Target, a DUF4926 domain-containing protein from Pseudarthrobacter: MSKPKPLAVFRDSEEHPMNEVLADFIGSVVTVTRKDGRRHWGLLRPEVLDDYEVVMPDTGAPLATFDRQEIVELAVWSEA
Starting antibody, heavy chain variable domain then light: VH: QVQLQESGPGLVAPSQSLSITCTVSGFSLTDSGVNWVRQPPGKGLEWLGMIFSDGDSYYNSALKSRLSISKDNSKSQVFLKMNSLHTDDTARYYCARLGAFKTDYWGQGTTLTVSS VL: DIVLTQSPASLSASVGETVTITCRASGNTAFYLAWYQQKQGKSPQLLVYSASYLADGVPSRFSGSGSGTQYSLKINSLQPEDFGSYYCQHDDEDSYTFGGGTKLEIK

The sequence shown for the target may be a single domain of the full protein. The antibody's residues are numbered sequentially along each chain, so the numbers will not match standard antibody schemes. Every structure and every verdict on binding below was computed; none was measured.

The site on the target is rich in positive charge. Strand residues R11, R38 and R39 and loop residues K3, K5 and K35 supply much of it, while D36 and E73 add negative points. P6, V9, A75 and W77 form a greasier patch. In the starting model, the heavy chain sat over K35, D36 and R38: F52 lay against D36 and R38, S53 hydrogen-bonded to D36, and D54 and D56 formed salt bridges with R38. Heavy F101 touched R11 and V72. On the light chain, F31 covered the greasy patch, Y32 and D91 met R39, and E93 reached R39 and W41.

The first step made two substitutions, heavy A100→G and light F31→Y. The pair was predicted to be tolerated, with no real change, and the parent stayed as it was. G100 kept the backbone-to-backbone hydrogen bond with K35 but lost A100's contact with V72. Light Y31 still lay against P6 and V9 and gained a hydrogen bond to R11, while contact with A75 and W77 was lost. The new polar contact may have offset the lost greasy ones.

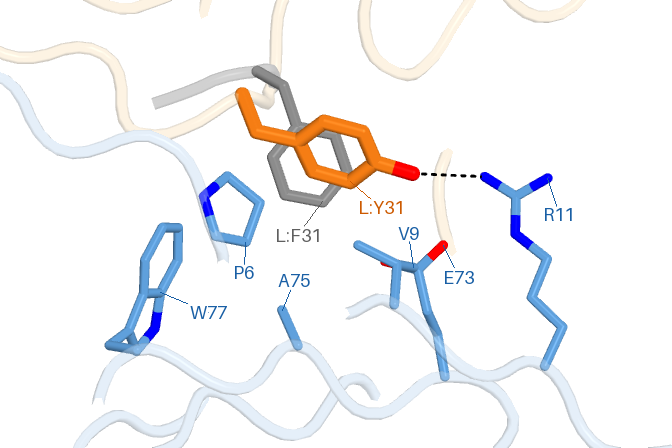
Light F31→Y near target residues P6, V9, R11, E73, A75 and W77, with the old side chain in gray, the new one in orange and the target in blue. These views use one predicted model apiece and draw its polar contacts as dashes; the text goes by what most predictions agree on, which may be fewer bonds.

The second step combined heavy S32→G, heavy Y58→I, light G27→L and light Y32→D. The model expected a binder about as strong as the parent, which was kept. Light Y32 had rested on T31 and R39; D32 instead formed a salt bridge with R39 but came close to E73, which is also negative. That mix of attraction and repulsion may explain the flat result. The three other positions made only slight contact with the target before and after, if any.

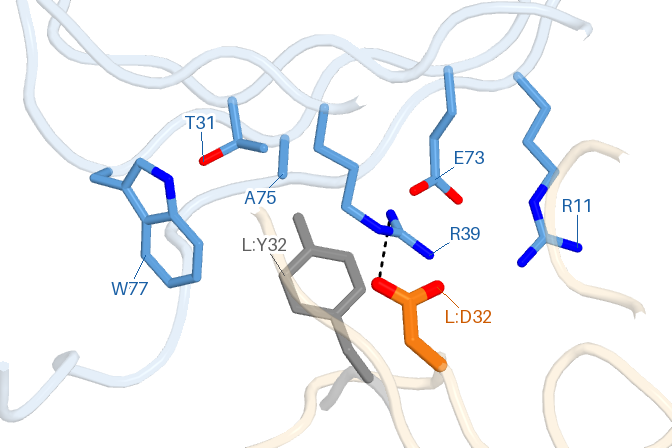
Light Y32→D beside target residues R11, T31, R39, E73, A75 and W77.

Next came heavy D56→Y, heavy A100→Y, light A30→W and light F31→Y. This group was predicted to be harmful, and the parent was retained. D56 had paired with R38, A100 had bonded to K35 through its backbone, and A30 had touched W77. The model gave no trustworthy placement for the variant, so its new contacts cannot be read. Three of the changes put a large ring where a smaller side chain had been, and crowding is a plausible cause, though no single change can be blamed.

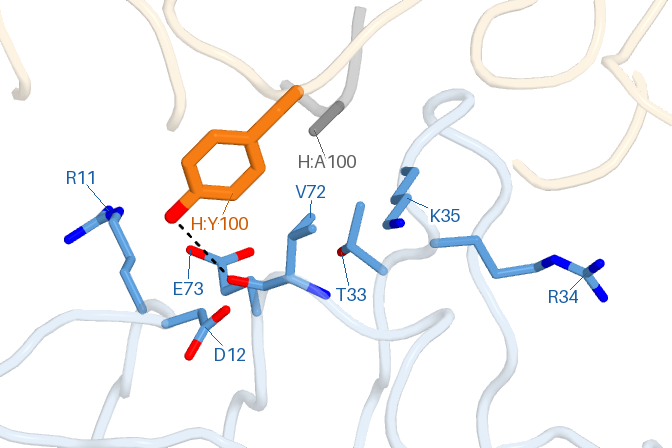
Heavy A100→Y with target residues R11, D12, T33, R34, K35, V72 and E73.

The fourth step tested heavy D56→Q alone. It was predicted to be harmless, neither better nor worse, and the parent did not change. Q56 still lay against R38 but, being neutral, could not keep the salt bridge. Heavy D54 still paired with R38, which may be why losing one of two acids cost so little.

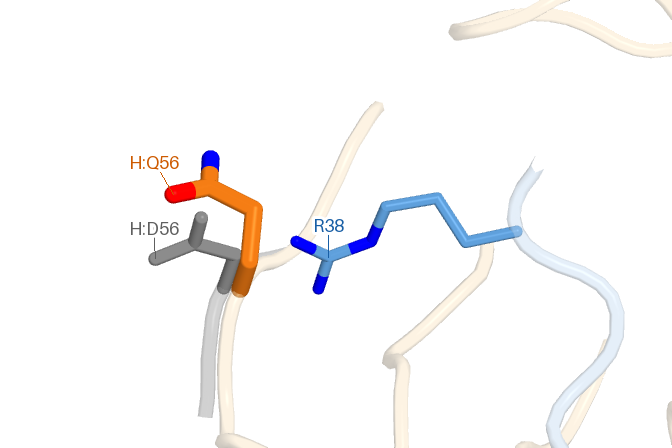
Heavy D56→Q beside target residue R38.

Heavy L98→Y and light F31→L were then made together. By the model, the result was far less likely to bind, and the parent stood. L98 had made slight contact with K35 and D36, while F31 had covered P6, V9, A75 and W77. The variant's pose was too uncertain to show what replaced those contacts. Leucine lacks phenylalanine's flat ring and may have covered the greasy patch less well, but the bulkier Y98 could equally have been at fault.

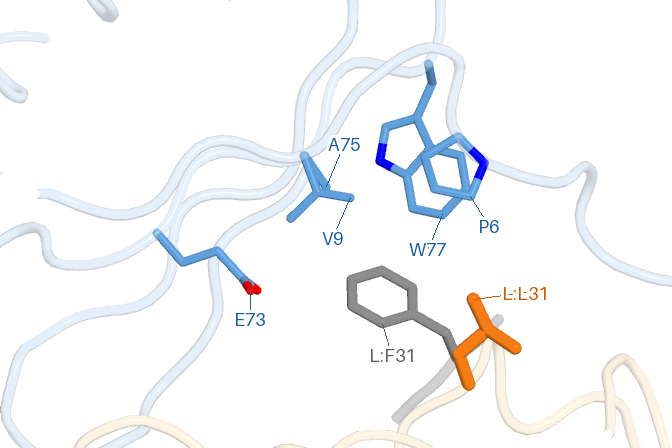
Light F31→L at target residues P6, V9, E73, A75 and W77.

In the sixth step, two heavy-chain phenylalanines became prolines: F52→P and F101→P. The pair was predicted to be severely damaging, so the parent carried on. F52 had rested on D36 and R38, and F101 on R11 and V72; no reliable arrangement emerged for either proline. Proline removes the aromatic ring and stiffens the loop, so either effect could have contributed.

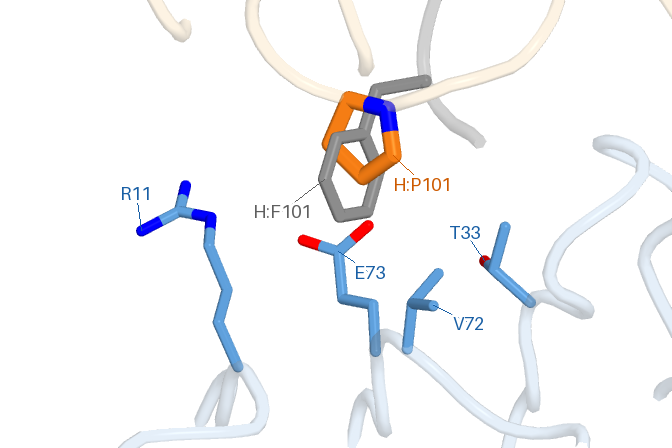
Heavy F101→P near target residues R11, T33, V72 and E73.

Heavy F52→T and heavy G99→D followed. This was expected to be a much weaker binder, and the parent was unchanged. F52 had again been the residue against D36 and R38, while G99 had only brushed K35, D36 and G37. The modelled complex was not dependable enough to assign new contacts. Threonine offers far less surface than phenylalanine, a likely handicap, although D99's share of the loss is unknown.

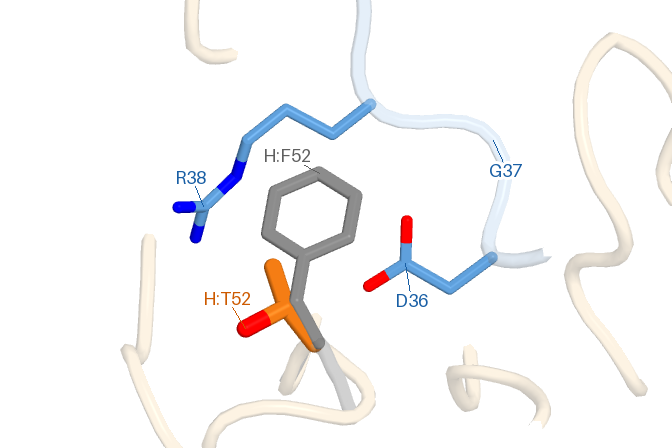
Heavy F52→T, laid onto the earlier design's pose, with target residues D36, G37 and R38.

The eighth step was a single substitution, heavy S32→Y. It was predicted to be advantageous, and the variant became the new parent. S32 had made only marginal contact with D36, whereas Y32 lay against K35. The larger aromatic side chain probably gave K35 a surface that serine was too small to provide. Since nothing else was altered, the predicted gain belongs to this change.

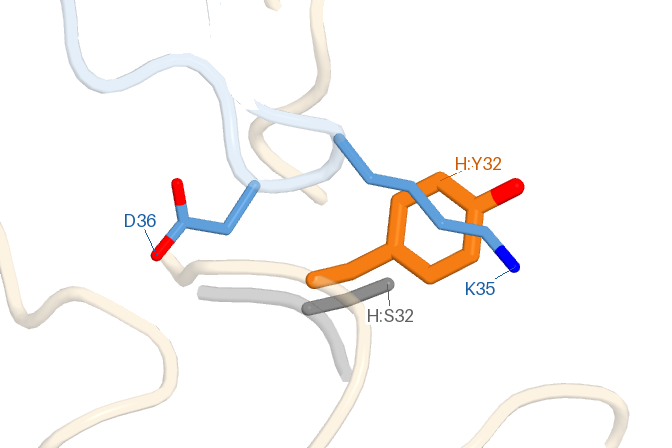
Heavy S32→Y with target residues K35 and D36.

From that parent, heavy F101→S and light Y53→E were introduced together. The pair was predicted to be helpful and was carried forward as the parent. F101 had rested on R11; S101 made no lasting contact of its own. Light Y53 had scarcely met R11, but E53 lay along it and formed a salt bridge. Placing a negative side chain against a positive one is a sensible explanation, though the step did not separate E53's effect from that of S101.

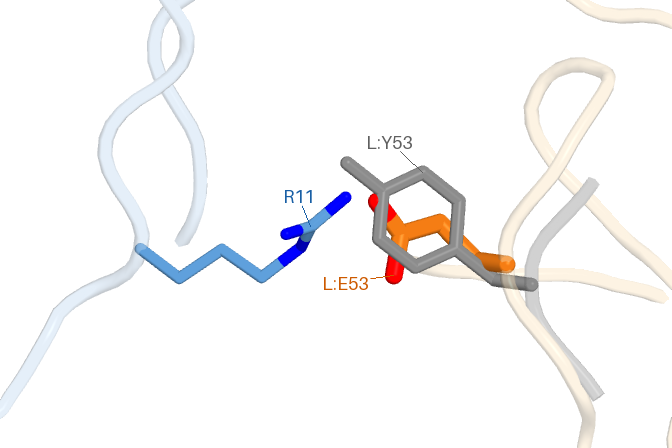
Light Y53→E beside target residue R11.

Light D91→T was tried by itself. The variant was less likely to bind, by the model, and the parent remained. D91 had formed a salt bridge with R39; T91 offered a hydrogen bond from its backbone instead. Heavy S101 gained hydrogen bonds to R39 and E73, but light E93 lost its bond to the backbone of W41. With contacts both won and lost, the model does not settle why the balance fell this way.

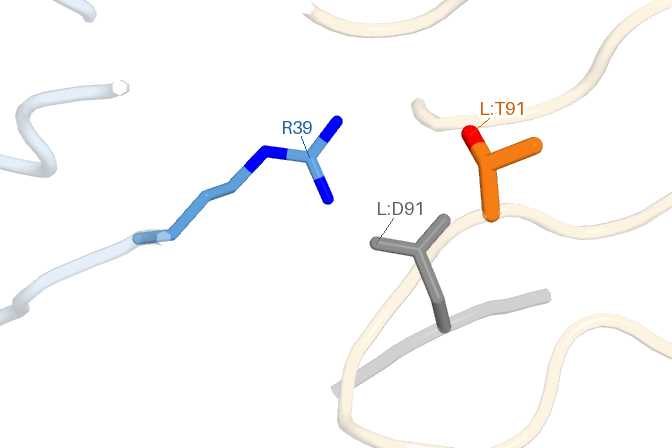
Light D91→T beside target residue R39.

The next group was heavy D54→Q, heavy L98→V, light N28→L and light Y32→N. It was predicted to be highly damaging, and the parent was kept. D54 had held R38 through a salt bridge, N28 had touched S2, and Y32 had rested on T31 and R39. No dependable pose was available for the variant. Neutral Q54 could not have kept the charge pairing with R38, a plausible cost, but four simultaneous changes leave the blame shared.

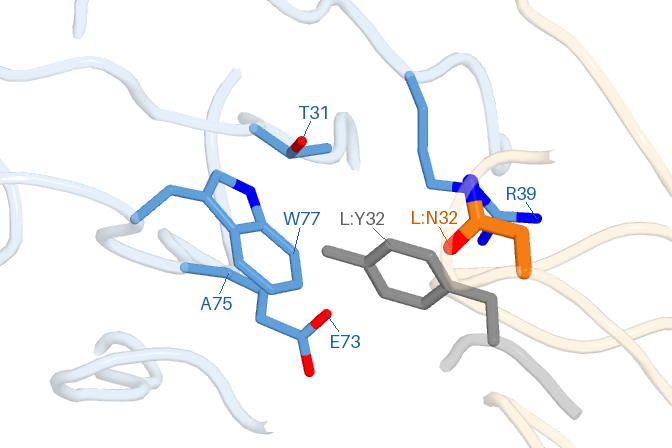
Light Y32→N with target residues T31, R39, E73, A75 and W77.

Heavy D31→K, light T29→W, light F31→A and light E93→Y came next. By the model this was a far weaker binder, so the parent held its place. D31 had paired with K35, F31 had covered P6 and W77, and E93 had met R39 and the backbone of W41; T29 had no lasting contact. The new placements could not be trusted. K31 would have set one positive charge near another at K35, a probable problem, but the other changes may have mattered as much.

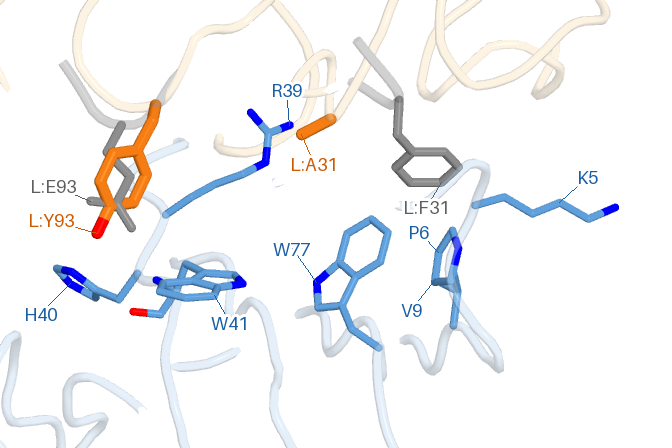
Light E93→Y and light F31→A, laid onto the earlier design's pose, with target residues K5, P6, V9, R39, H40, W41 and W77.

Four substitutions followed: heavy Y58→F, heavy L98→I, heavy G99→A and light D91→N. Together they were predicted to be advantageous, and the variant became the parent. The three heavy-chain residues still made only slight contacts. N91 gave up D91's salt bridge with R39 for a backbone hydrogen bond, much as T91 had. Elsewhere, F52 reached G37, S101 bonded to E73 and light F31 regained V9, while heavy D31 lost its salt bridge with K35. These exchanges do not clearly explain the gain, and none of the four can claim it.

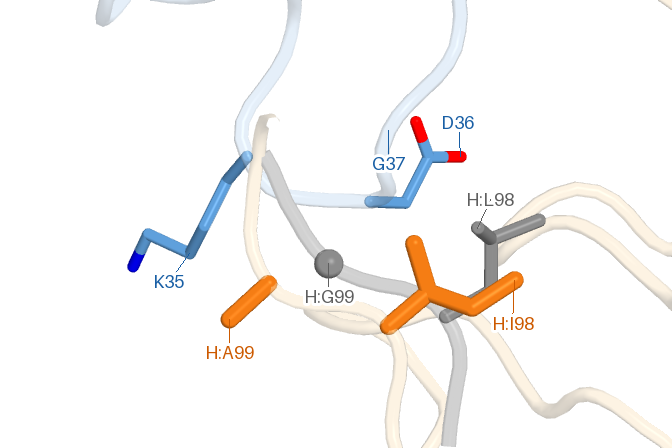
Heavy L98→I and heavy G99→A near target residues K35, D36 and G37.

Heavy D31→H, heavy S53→H, light Y32→W and light E53→D were then tested. The group was predicted to be harmful, and the parent stayed. H31 kept its backbone bond with D36, and H53 kept both of its hydrogen bonds there while also touching R34. W32 spread over K3, T31, R39 and W77. D53 kept the salt bridge with R11 but no longer lay along that residue, perhaps because aspartate is shorter than glutamate. More contact at some positions did not bring a better prediction overall.

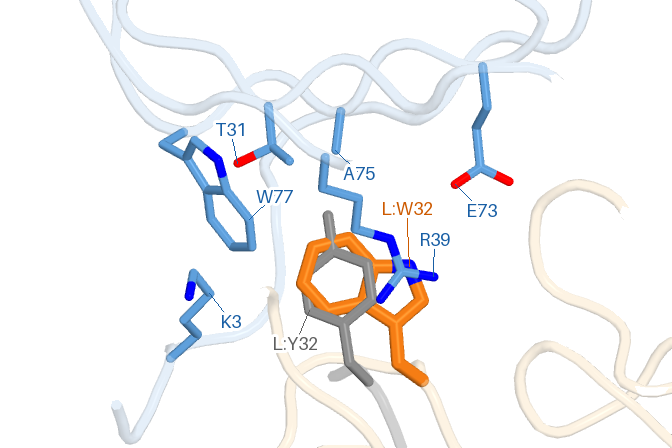
Light Y32→W with target residues K3, T31, R39, E73, A75 and W77.

Light F31→H and light Y32→F formed the next pair. It was expected to be a weaker binder, leaving the parent in place. H31 still touched P6 and V9 but lost A75 and W77, while F32 rested on T31 and R39. The backbone hydrogen bonds from light N91 and D92 to R39 also disappeared. Histidine is smaller and more polar than phenylalanine, so it may suit the greasy patch less well, though F32 was not tested separately.

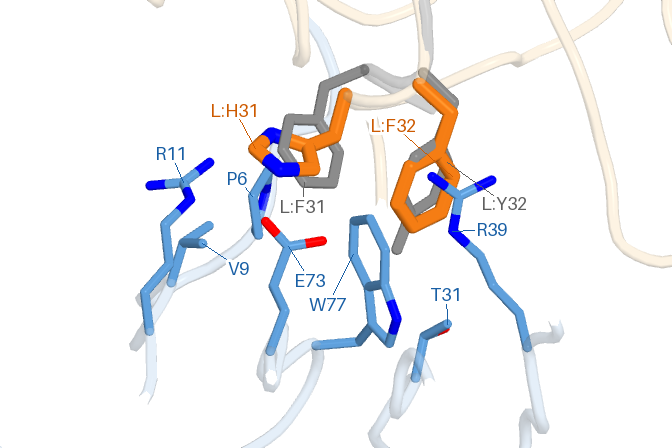
Light F31→H and light Y32→F with target residues P6, V9, R11, T31, R39, E73 and W77.

Heavy F52→K and heavy I98→N were substituted together. The model judged the variant far less likely to bind, and the parent was retained. F52 had rested on D36, G37 and R38, while I98 had touched K35, D36 and G37 only lightly. The variant's contacts could not be modelled with confidence. Lysine brings a positive charge close to R38, which may have hurt, but N98 could share responsibility.

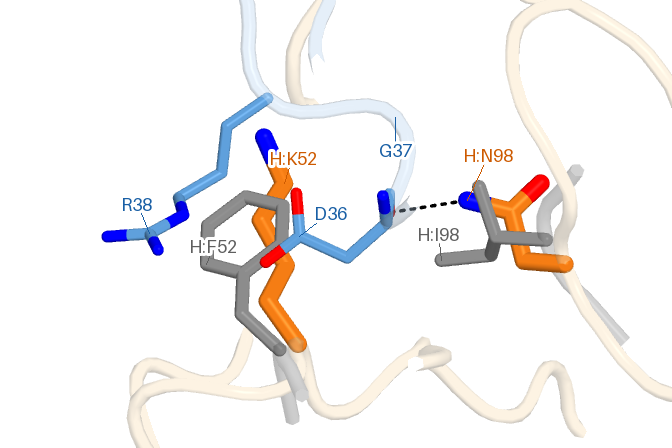
Heavy F52→K and heavy I98→N with target residues D36, G37 and R38.

Another group joined heavy S101→G, light N28→R, light Y49→Q and light D92→F. It was predicted to be very harmful, and the parent was left as it stood. G101 had no side chain with which to keep S101's hydrogen bond to E73. R28 lost N28's bond to the backbone of S2, and F92 lost D92's backbone bond to R39; Q49, like Y49, made slight contact with R11. Several anchors vanished at once, which probably mattered more than the few contacts gained.

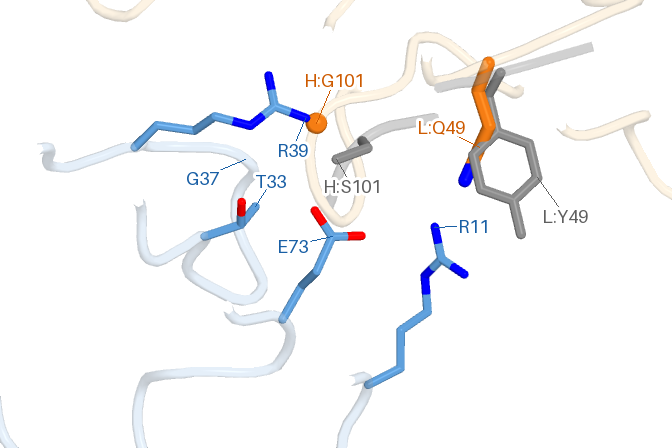
Heavy S101→G and light Y49→Q near target residues R11, T33, G37, R39 and E73.

Light S50→T was the next single substitution. It was predicted to be tolerated, with the outlook essentially level, so the parent was not replaced. S50 had made slight contact with R11, and T50 added a hydrogen bond to it. E53 already held R11 through a salt bridge, so the extra bond may have been largely redundant.

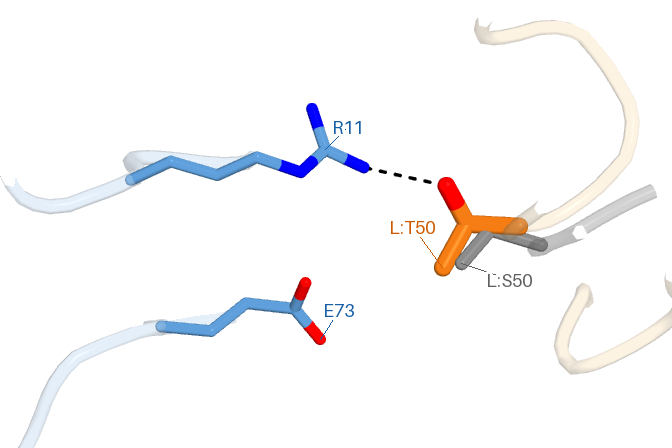
Light S50→T near target residues R11 and E73.

That was the last step. The overall best was the parent set by the group containing light D91→N, and it was predicted to be a far stronger binder than the starting antibody. It carried heavy S32→Y, Y58→F, L98→I, G99→A and F101→S, with light Y53→E and D91→N.

Final antibody, heavy chain variable domain then light: VH: QVQLQESGPGLVAPSQSLSITCTVSGFSLTDYGVNWVRQPPGKGLEWLGMIFSDGDSFYNSALKSRLSISKDNSKSQVFLKMNSLHTDDTARYYCARIAASKTDYWGQGTTLTVSS VL: DIVLTQSPASLSASVGETVTITCRASGNTAFYLAWYQQKQGKSPQLLVYSASELADGVPSRFSGSGSGTQYSLKINSLQPEDFGSYYCQHNDEDSYTFGGGTKLEIK

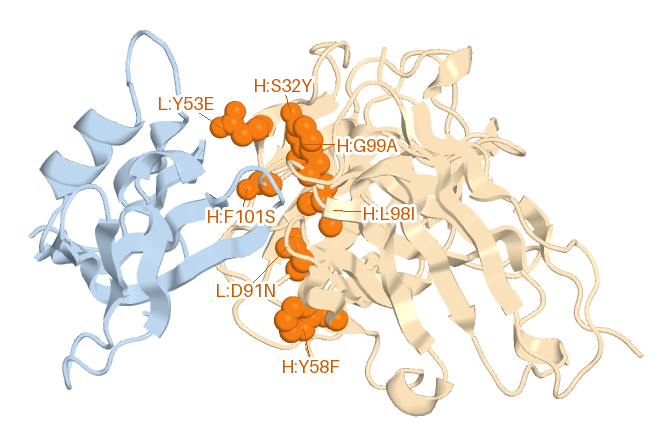
The whole final complex, with the target in pale blue, the antibody in pale orange and the side chains that differ from the start as orange spheres.

Taken together, the predictions favored a binder that answers this target's positive charge with well-placed acids and covers its greasy patch with an aromatic ring. Heavy Y32, against K35, is the clearest lesson because it was tested alone. Light E53 suits R11, although it arrived together with heavy S101. Heavy D54 and D56 both serve R38; glutamine was tolerated at 56 on its own, but at 54 it appeared only in a losing group.

Heavy F52 is best left aromatic: proline, threonine and lysine all fell in much weaker variants, each with a partner change. Light F31 also favors an aromatic, greasy side chain. Tyrosine was tolerated there in one pair but belonged to a losing group in another, and leucine, alanine and histidine appeared only in losing combinations. At heavy 101, serine is a reasonable choice, while proline and glycine came with large predicted losses.

R39 is met by several light-chain residues. At position 91, threonine alone was unfavorable, yet asparagine was accepted within a favorable group, so an acid there does not seem essential. Keeping light E93 and the backbone bonds from 91 and 92 looks prudent. The predictions also advise caution about adding positive charge near K35 or R38, and about changing several contact residues at once.